A lysine stands beside a patch of leucine, isoleucine, valine and aromatic side chains on the helices of an HPt domain-containing protein from unclassified Bacteroidota. That protein is our target, and it offers our binder, a 119-residue nanobody, both a positive charge to pair with and an oily surface to cover. Every verdict on binding here comes from a prediction, and the structures too are computed rather than measured.

Target sequence: MNSNKYKYINLSYLNEVADGNKDLIIELIEIFKSQIPEFNDLFNSYFASSNWYQIGLVAHKAKSSVAVIGMSKLADDLKILETLSKNSEKIDTYQAYIDNFNESTKHAVSELDDYISKI

Starting nanobody: QVQLVESGGGLVQPGGSLRLSCAASGSGYKILEMGWYRQAPGEQRESVASMDSGGKTNYADSVKGRFTISRDNAKNTVALQMNSLKPEDTAVYYCHADMEFYGMETDYWGQGTQVTVSS

Residues are numbered sequentially along each chain, not by an antibody scheme. Apart from framework Q1, which rests against target E27, the nanobody meets the target through its CDR3 loop, where mutations lie unless noted. Each step modifies the reference, the best design so far, and is judged against it.

Step 1 is E105Y. Binder E105 leans on target K61, and its backbone hydrogen-bonds to target Q35. On this prediction, E105Y would leave binding about the same, so the reference stays. The tyrosine keeps both contacts and reaches target H60 and S64, but binder D107 loses its salt bridge to K61, and Q1 leaves E27. The gains and losses may cancel.

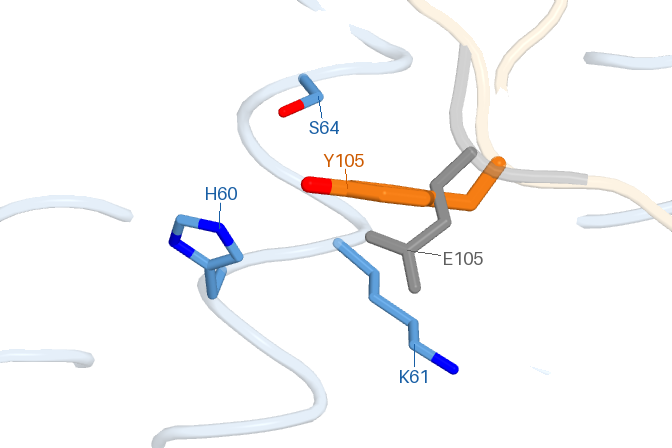
E105Y, with the old side chain in gray, the new one in orange, and target H60, K61 and S64 in blue. Dashes in these pictures mark polar contacts in a single prediction; only those that persist from model to model count as bonds in the text.

Step 2 combines F101Q, Y102Q and M104V. F101 lies against target E27, L28 and I31. Y102 covers target V17, L24 and L28, with a backbone hydrogen bond to Y13. M104 nestles among target L28, I31, F32, S65, V68 and I69. This sequence is predicted to bind far more loosely and is discarded. No reliable pose emerges, plausibly because polar glutamines and a short valine cover the oily patch poorly.

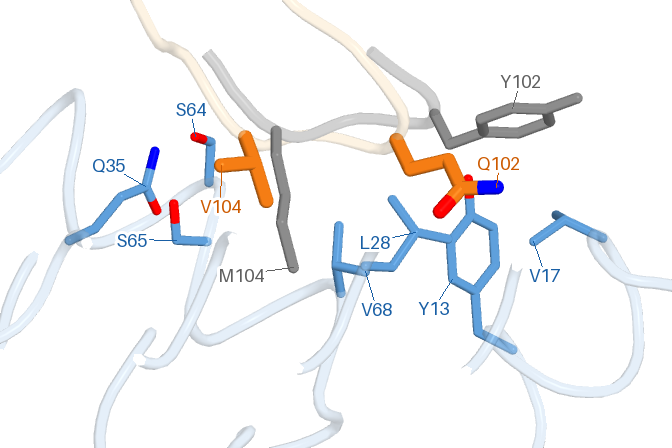
M104V and Y102Q, laid onto the earlier design's pose, near target Y13, V17, L28 and V68.

Step 3 brings Y102N, T106A and D107E. Y102 sits on the oily patch, T106 grazes target I31 and Q35, and D107 pairs with target K61. The modelled binder engages the target far less tightly than the reference does, and is dropped. Its placement is uncertain; losing the aromatic ring is a likely contributor.

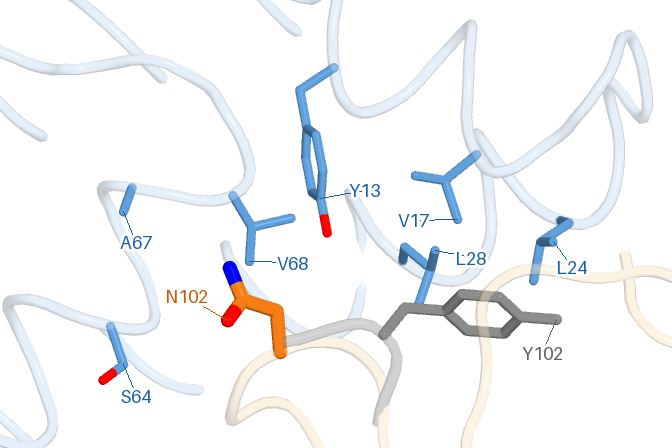
Y102N beside target Y13, V17, L24 and L28.

Step 4 tries F101T, M104I and T106E, replacing residues that all border target I31. The computed result is much weaker binding, so the reference holds. There is no dependable pose to inspect, but threonine and isoleucine, which branch close to the backbone, may lack the reach of phenylalanine and methionine.

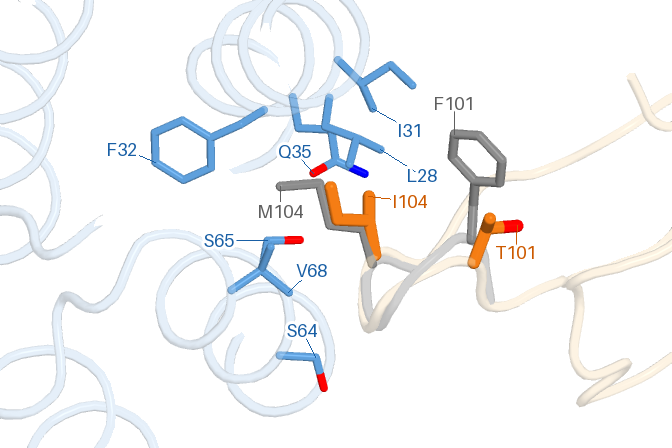
M104I and F101T near target L28, I31, F32 and V68.

Step 5, D107T, replaces the aspartate that forms a salt bridge with target K61. It has little effect on predicted binding and is not kept. Threonine hydrogen-bonds to the same lysine, suggesting that a neutral polar partner can stand in for the charge.

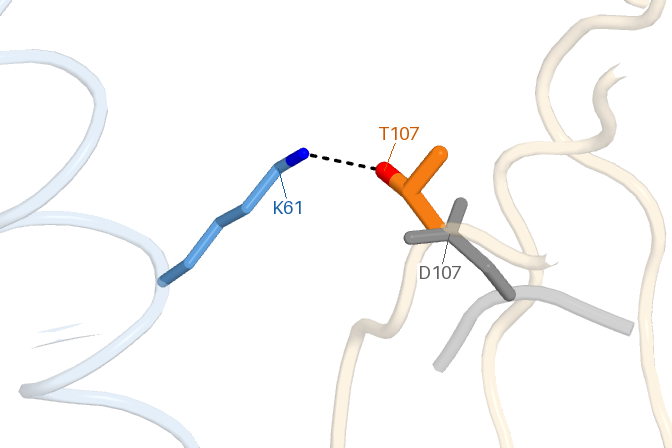
D107T beside target K61.

Step 6 is Y102D, changing the ring that lies over target V17, L24 and L28. There is reason to expect far weaker binding, and the reference stays. The variant cannot be placed with confidence. A carboxylate is costly to remove from water, and these nonpolar neighbors probably offer nothing in return.

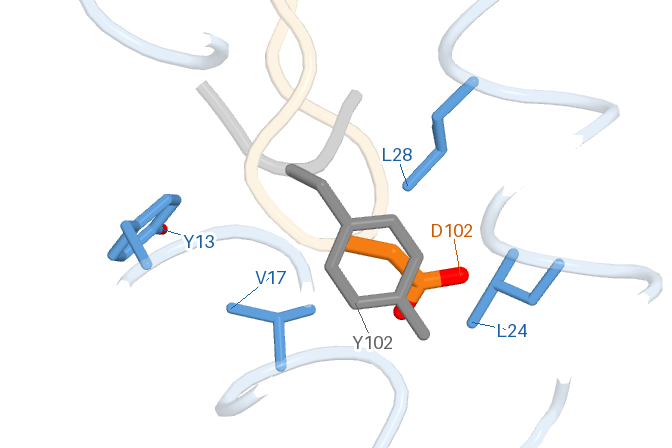
Y102D with target Y13, V17, L24 and L28.

Step 7 joins Y102F, on that same patch, with G103V and Y108I. G103 skims target Y13, S64 and V68, while Y108 brushes target I31. On this prediction, the trio would make binding much weaker, so it is set aside. With no trustworthy pose the cause is open, though valine could crowd a spot where glycine fits.

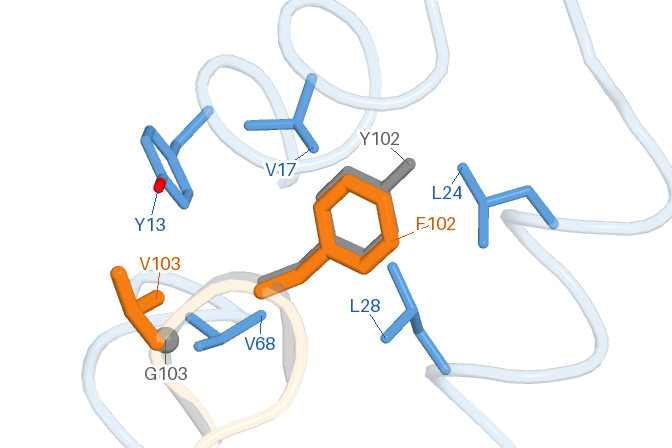
Y102F and G103V near target Y13, V17, L28 and V68.

Step 8 makes Y102F, E105D and T106F. The backbones of Y102 and E105 bond to target Y13 and Q35 respectively, and T106 only grazes the target. The sequence is predicted to bind more loosely and is not kept. F102 still covers the oily patch and F106 settles against target I31 and Q35, but both backbone bonds disappear, as does the Q1 contact. The added packing apparently fails to compensate.

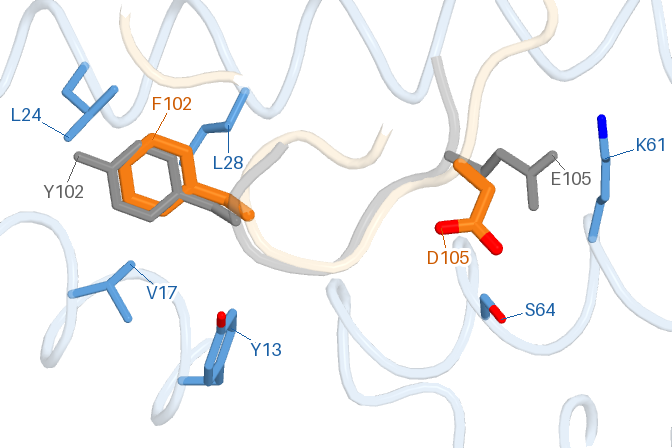
Y102F and E105D with target Y13, L28, K61 and S64.

Step 9 introduces D98E, F101N and T106L. D98 just reaches target K61, F101 covers target E27, L28 and I31, and T106 skims I31 and Q35. In the model, this binder engages less tightly than the reference, which stays. E98 gains a salt bridge to K61, L106 meets I31 and Q35, and binder E105 hydrogen-bonds to target H60, but N101 holds no lasting contact. The lost ring may outweigh all those additions.

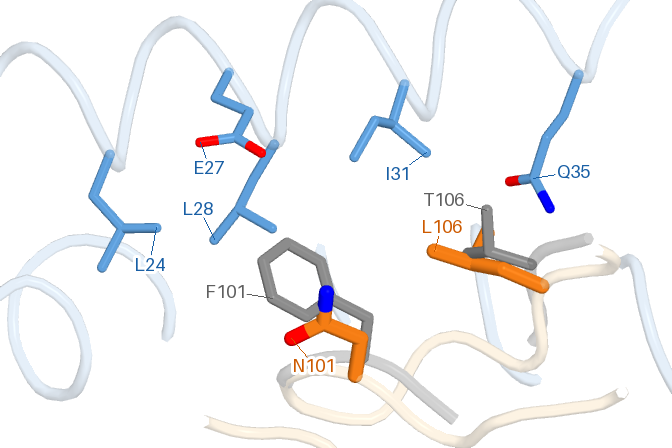
F101N and T106L near target E27, L28, I31 and Q35.

Step 10 is F101P alone, at the ring facing target E27, L28 and I31. The computation gives far weaker binding, and the mutation is dropped. No convincing pose is found. Proline removes the aromatic surface and restricts the backbone, and either could be responsible.

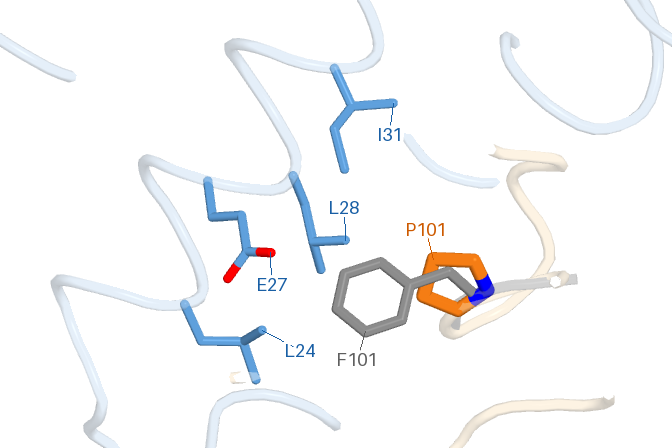
F101P beside target L24, E27, L28 and I31.

Step 11 combines Y102I, E105Q and Y108L. Y102 covers the target's oily patch, E105 meets target Q35 and K61, and Y108 lies at the edge of target I31. Together the mutations greatly weaken predicted binding and are discarded. The pose is unresolved, but isoleucine may be a poor substitute for a flat ring.

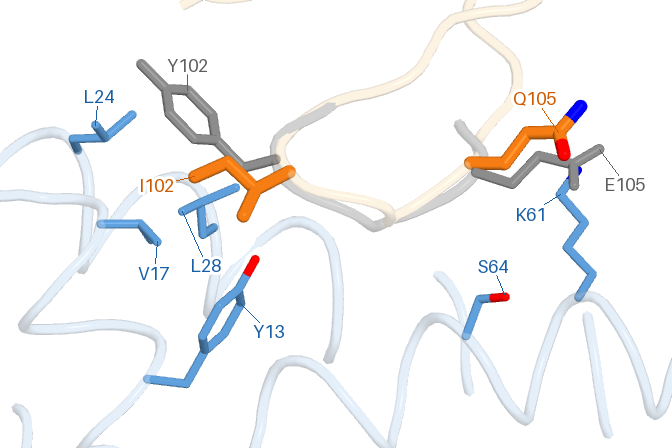
Y102I and E105Q near target Y13, V17, L28 and K61.

Step 12 tries F101I, G103F and E105Y, where the old residues respectively rest on target L28, skim target Y13 and lean on target K61. We can expect much weaker binding, so the reference remains. No clear pose explains it. Since E105Y alone is roughly neutral, suspicion falls on the other mutations or on the combination.

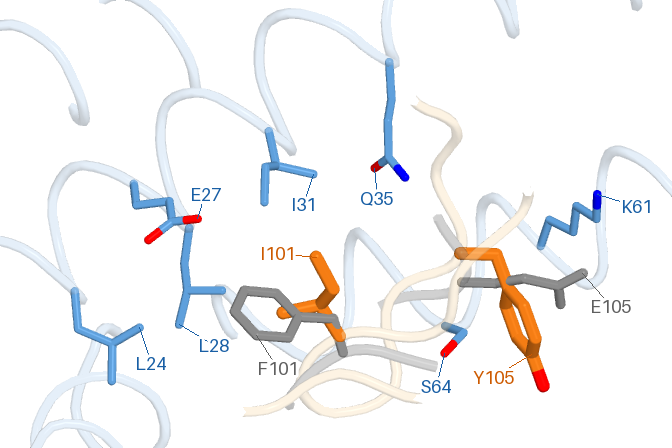
E105Y and F101I with target E27, L28, I31 and K61.

Step 13 makes F101L, G103D and D107Q. F101 spans target E27, L28 and I31, G103 lies near target Y13, and D107 pairs with target K61. On this prediction, binding would be weaker, and the set is not kept. L101 retains only L28, and Q107 has no steady partner. D103 hydrogen-bonds to Y13, while binder Y102 loses its own bond there. Elsewhere, binder E105 forms a salt bridge with K61, T106 meets I31 and Y108 bonds to E27, seemingly too little to repay the losses.

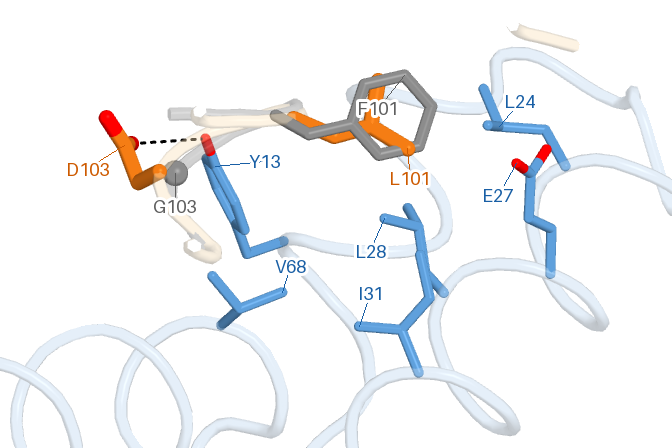
F101L and G103D near target Y13, E27, L28 and I31.

Step 14 is Y102V, replacing the ring over target V17, L24 and L28. The sequence is predicted to bind far more loosely and is dropped. Valine touches V17 and L28 but misses L24, and both the backbone bond to target Y13 and the Q1 contact vanish. Being hydrophobic seems insufficient here without size and reach.

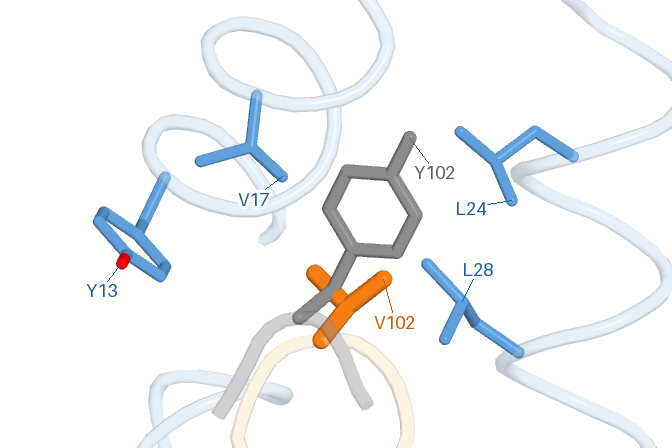
Y102V beside target Y13, V17, L24 and L28.

Step 15 is F101Y, at the ring lying against target E27, L28 and I31. The modelled binder engages the target more tightly than the reference does, and becomes the new reference. Tyrosine preserves that packing and adds a hydrogen bond to E27, although Q1 loses touch with it. The likely advantage is a hydroxyl that serves the patch's polar edge without sacrificing the ring.

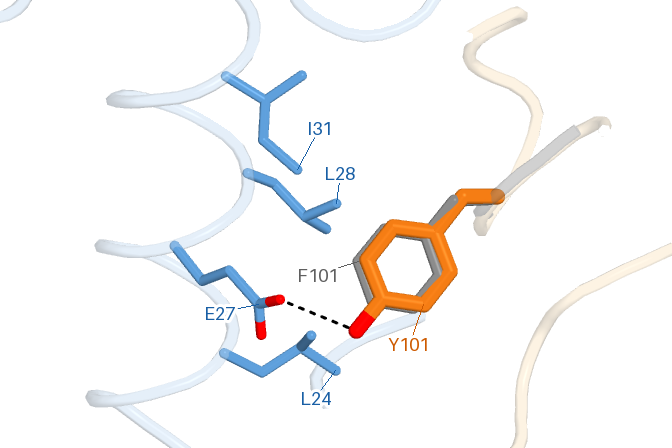
F101Y beside target L24, E27, L28 and I31.

Step 16 applies Y101F, Y102F and D107E to residues that bond with target E27, Y13 and K61 respectively. Computed binding is far weaker, so the F101Y design remains the reference. Both rings still pack, and the backbone bond to Y13 survives. Gone are the E27 hydrogen bond, the K61 salt bridge and a backbone bond that the reference makes from E105 to target S64. These polar losses may add up.

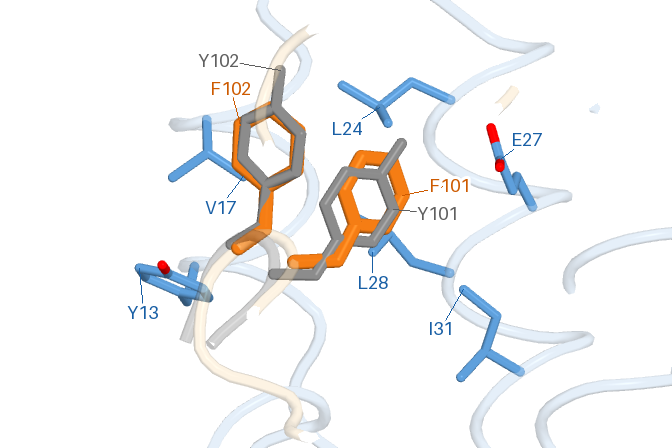
Y102F and Y101F with target Y13, L24, E27 and L28.

Step 17 combines Y29F in CDR1, K56R in CDR2 and T106V. Binder Y29 and K56 have no stable target contact, and T106 grazes target I31 and Q35. The set improves predicted binding and joins F101Y in the new reference. V106 rests against I31, while F29 and R56 still have no stable contact. Trading threonine's hydroxyl for a methyl plausibly suits that nonpolar neighbor, but no variant isolates its contribution.

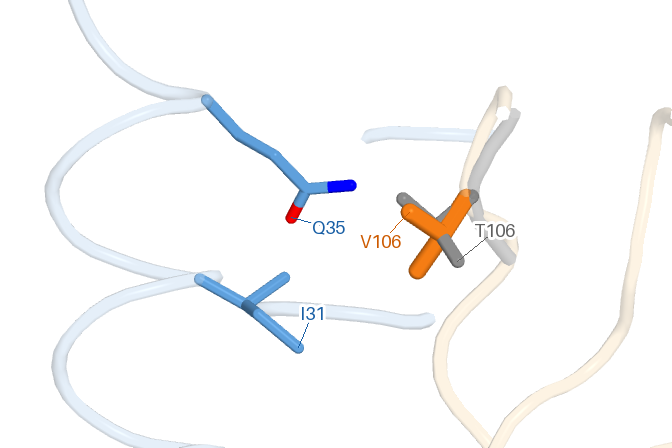
T106V beside target I31 and Q35.

Step 18 tries D98G, M104L and Y108T. M104 sits among target L28, I31, F32, S65 and V68, while D98 and Y108 brush target K61 and I31 respectively. There is reason to expect weaker binding, and the reference stays. Leucine misses F32, G98 and T108 make no lasting contact, and the binder loses the E105 bond to target S64 and the V106 contact with I31. A shallower fit at position 104 may unsettle its neighbors.

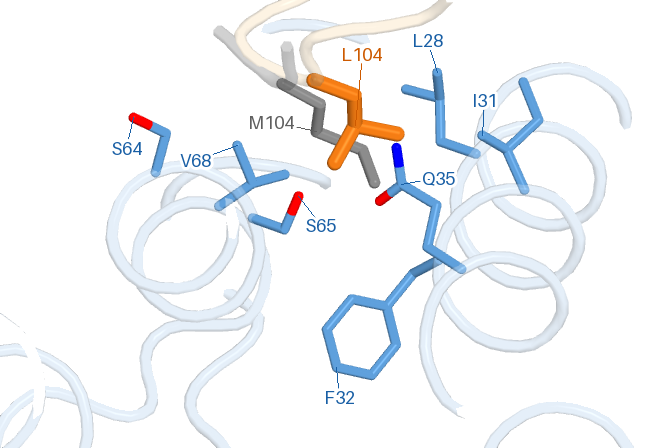
M104L among target L28, I31, F32, S65 and V68.

Step 19 makes M104L alone, replacing the methionine that reaches target F32. On this prediction, binding would be weaker, so methionine stays. Leucine again misses F32, the same E105 and V106 contacts go, and binder D107 loses its salt bridge to target K61. Methionine's longer, unbranched chain probably reaches where leucine cannot.

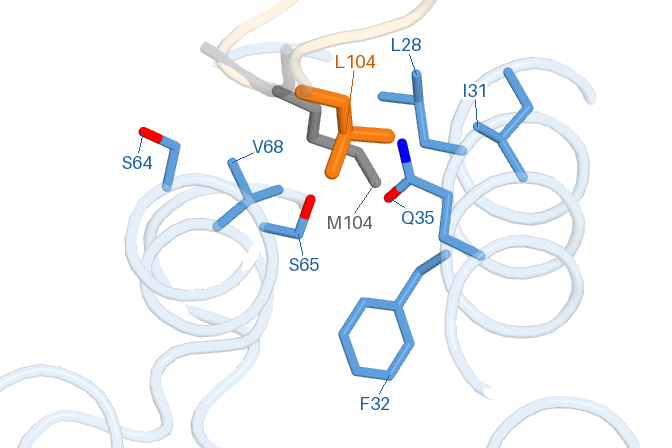
M104L with target I31, F32, S64 and V68.

The best design overall comes from step 17. It carries Y29F, K56R, F101Y and T106V, has a confidently modelled interface, and is predicted to bind far better than the starting nanobody.

Final sequence: QVQLVESGGGLVQPGGSLRLSCAASGSGFKILEMGWYRQAPGEQRESVASMDSGGRTNYADSVKGRFTISRDNAKNTVALQMNSLKPEDTAVYYCHADMEYYGMEVDYWGQGTQVTVSS

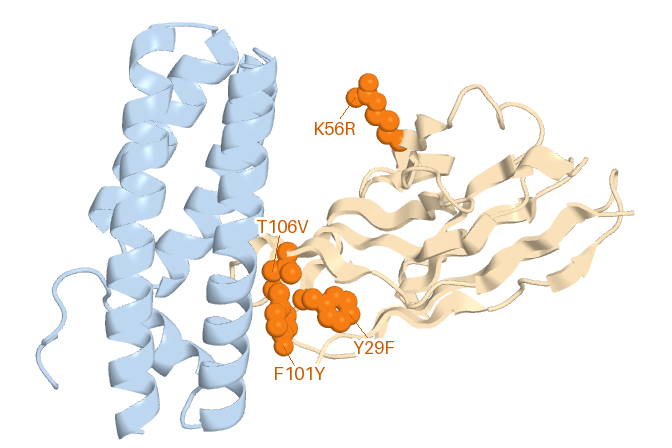
The whole final complex, with the target in pale blue, the binder in pale orange and the side chains that differ from the start as orange spheres.

For this target, the predictions favor a CDR3 that covers the oily patch with binder positions 101, 102 and 104. Tyrosine is preferred at 101, where it lies on target L28 and I31 and bonds to E27. Tyrosine is also favored at 102, over target V17, L24 and L28, although phenylalanine is tested there only alongside other mutations. Position 104 favors methionine, which reaches target F32.

Around that core, the predictions favor keeping the backbone bonds from binder 102 to target Y13 and from binder 105 to target Q35 and S64. Position 105 accepts glutamate or tyrosine, and 107 accepts aspartate or threonine as a partner for target K61. Valine at 106 and glycine at 103 look suitable, on evidence from combined mutations only. The predictions argue against small or charged replacements for the rings, branched substitutes for the methionine, and new contacts at the rim bought at the expense of the core.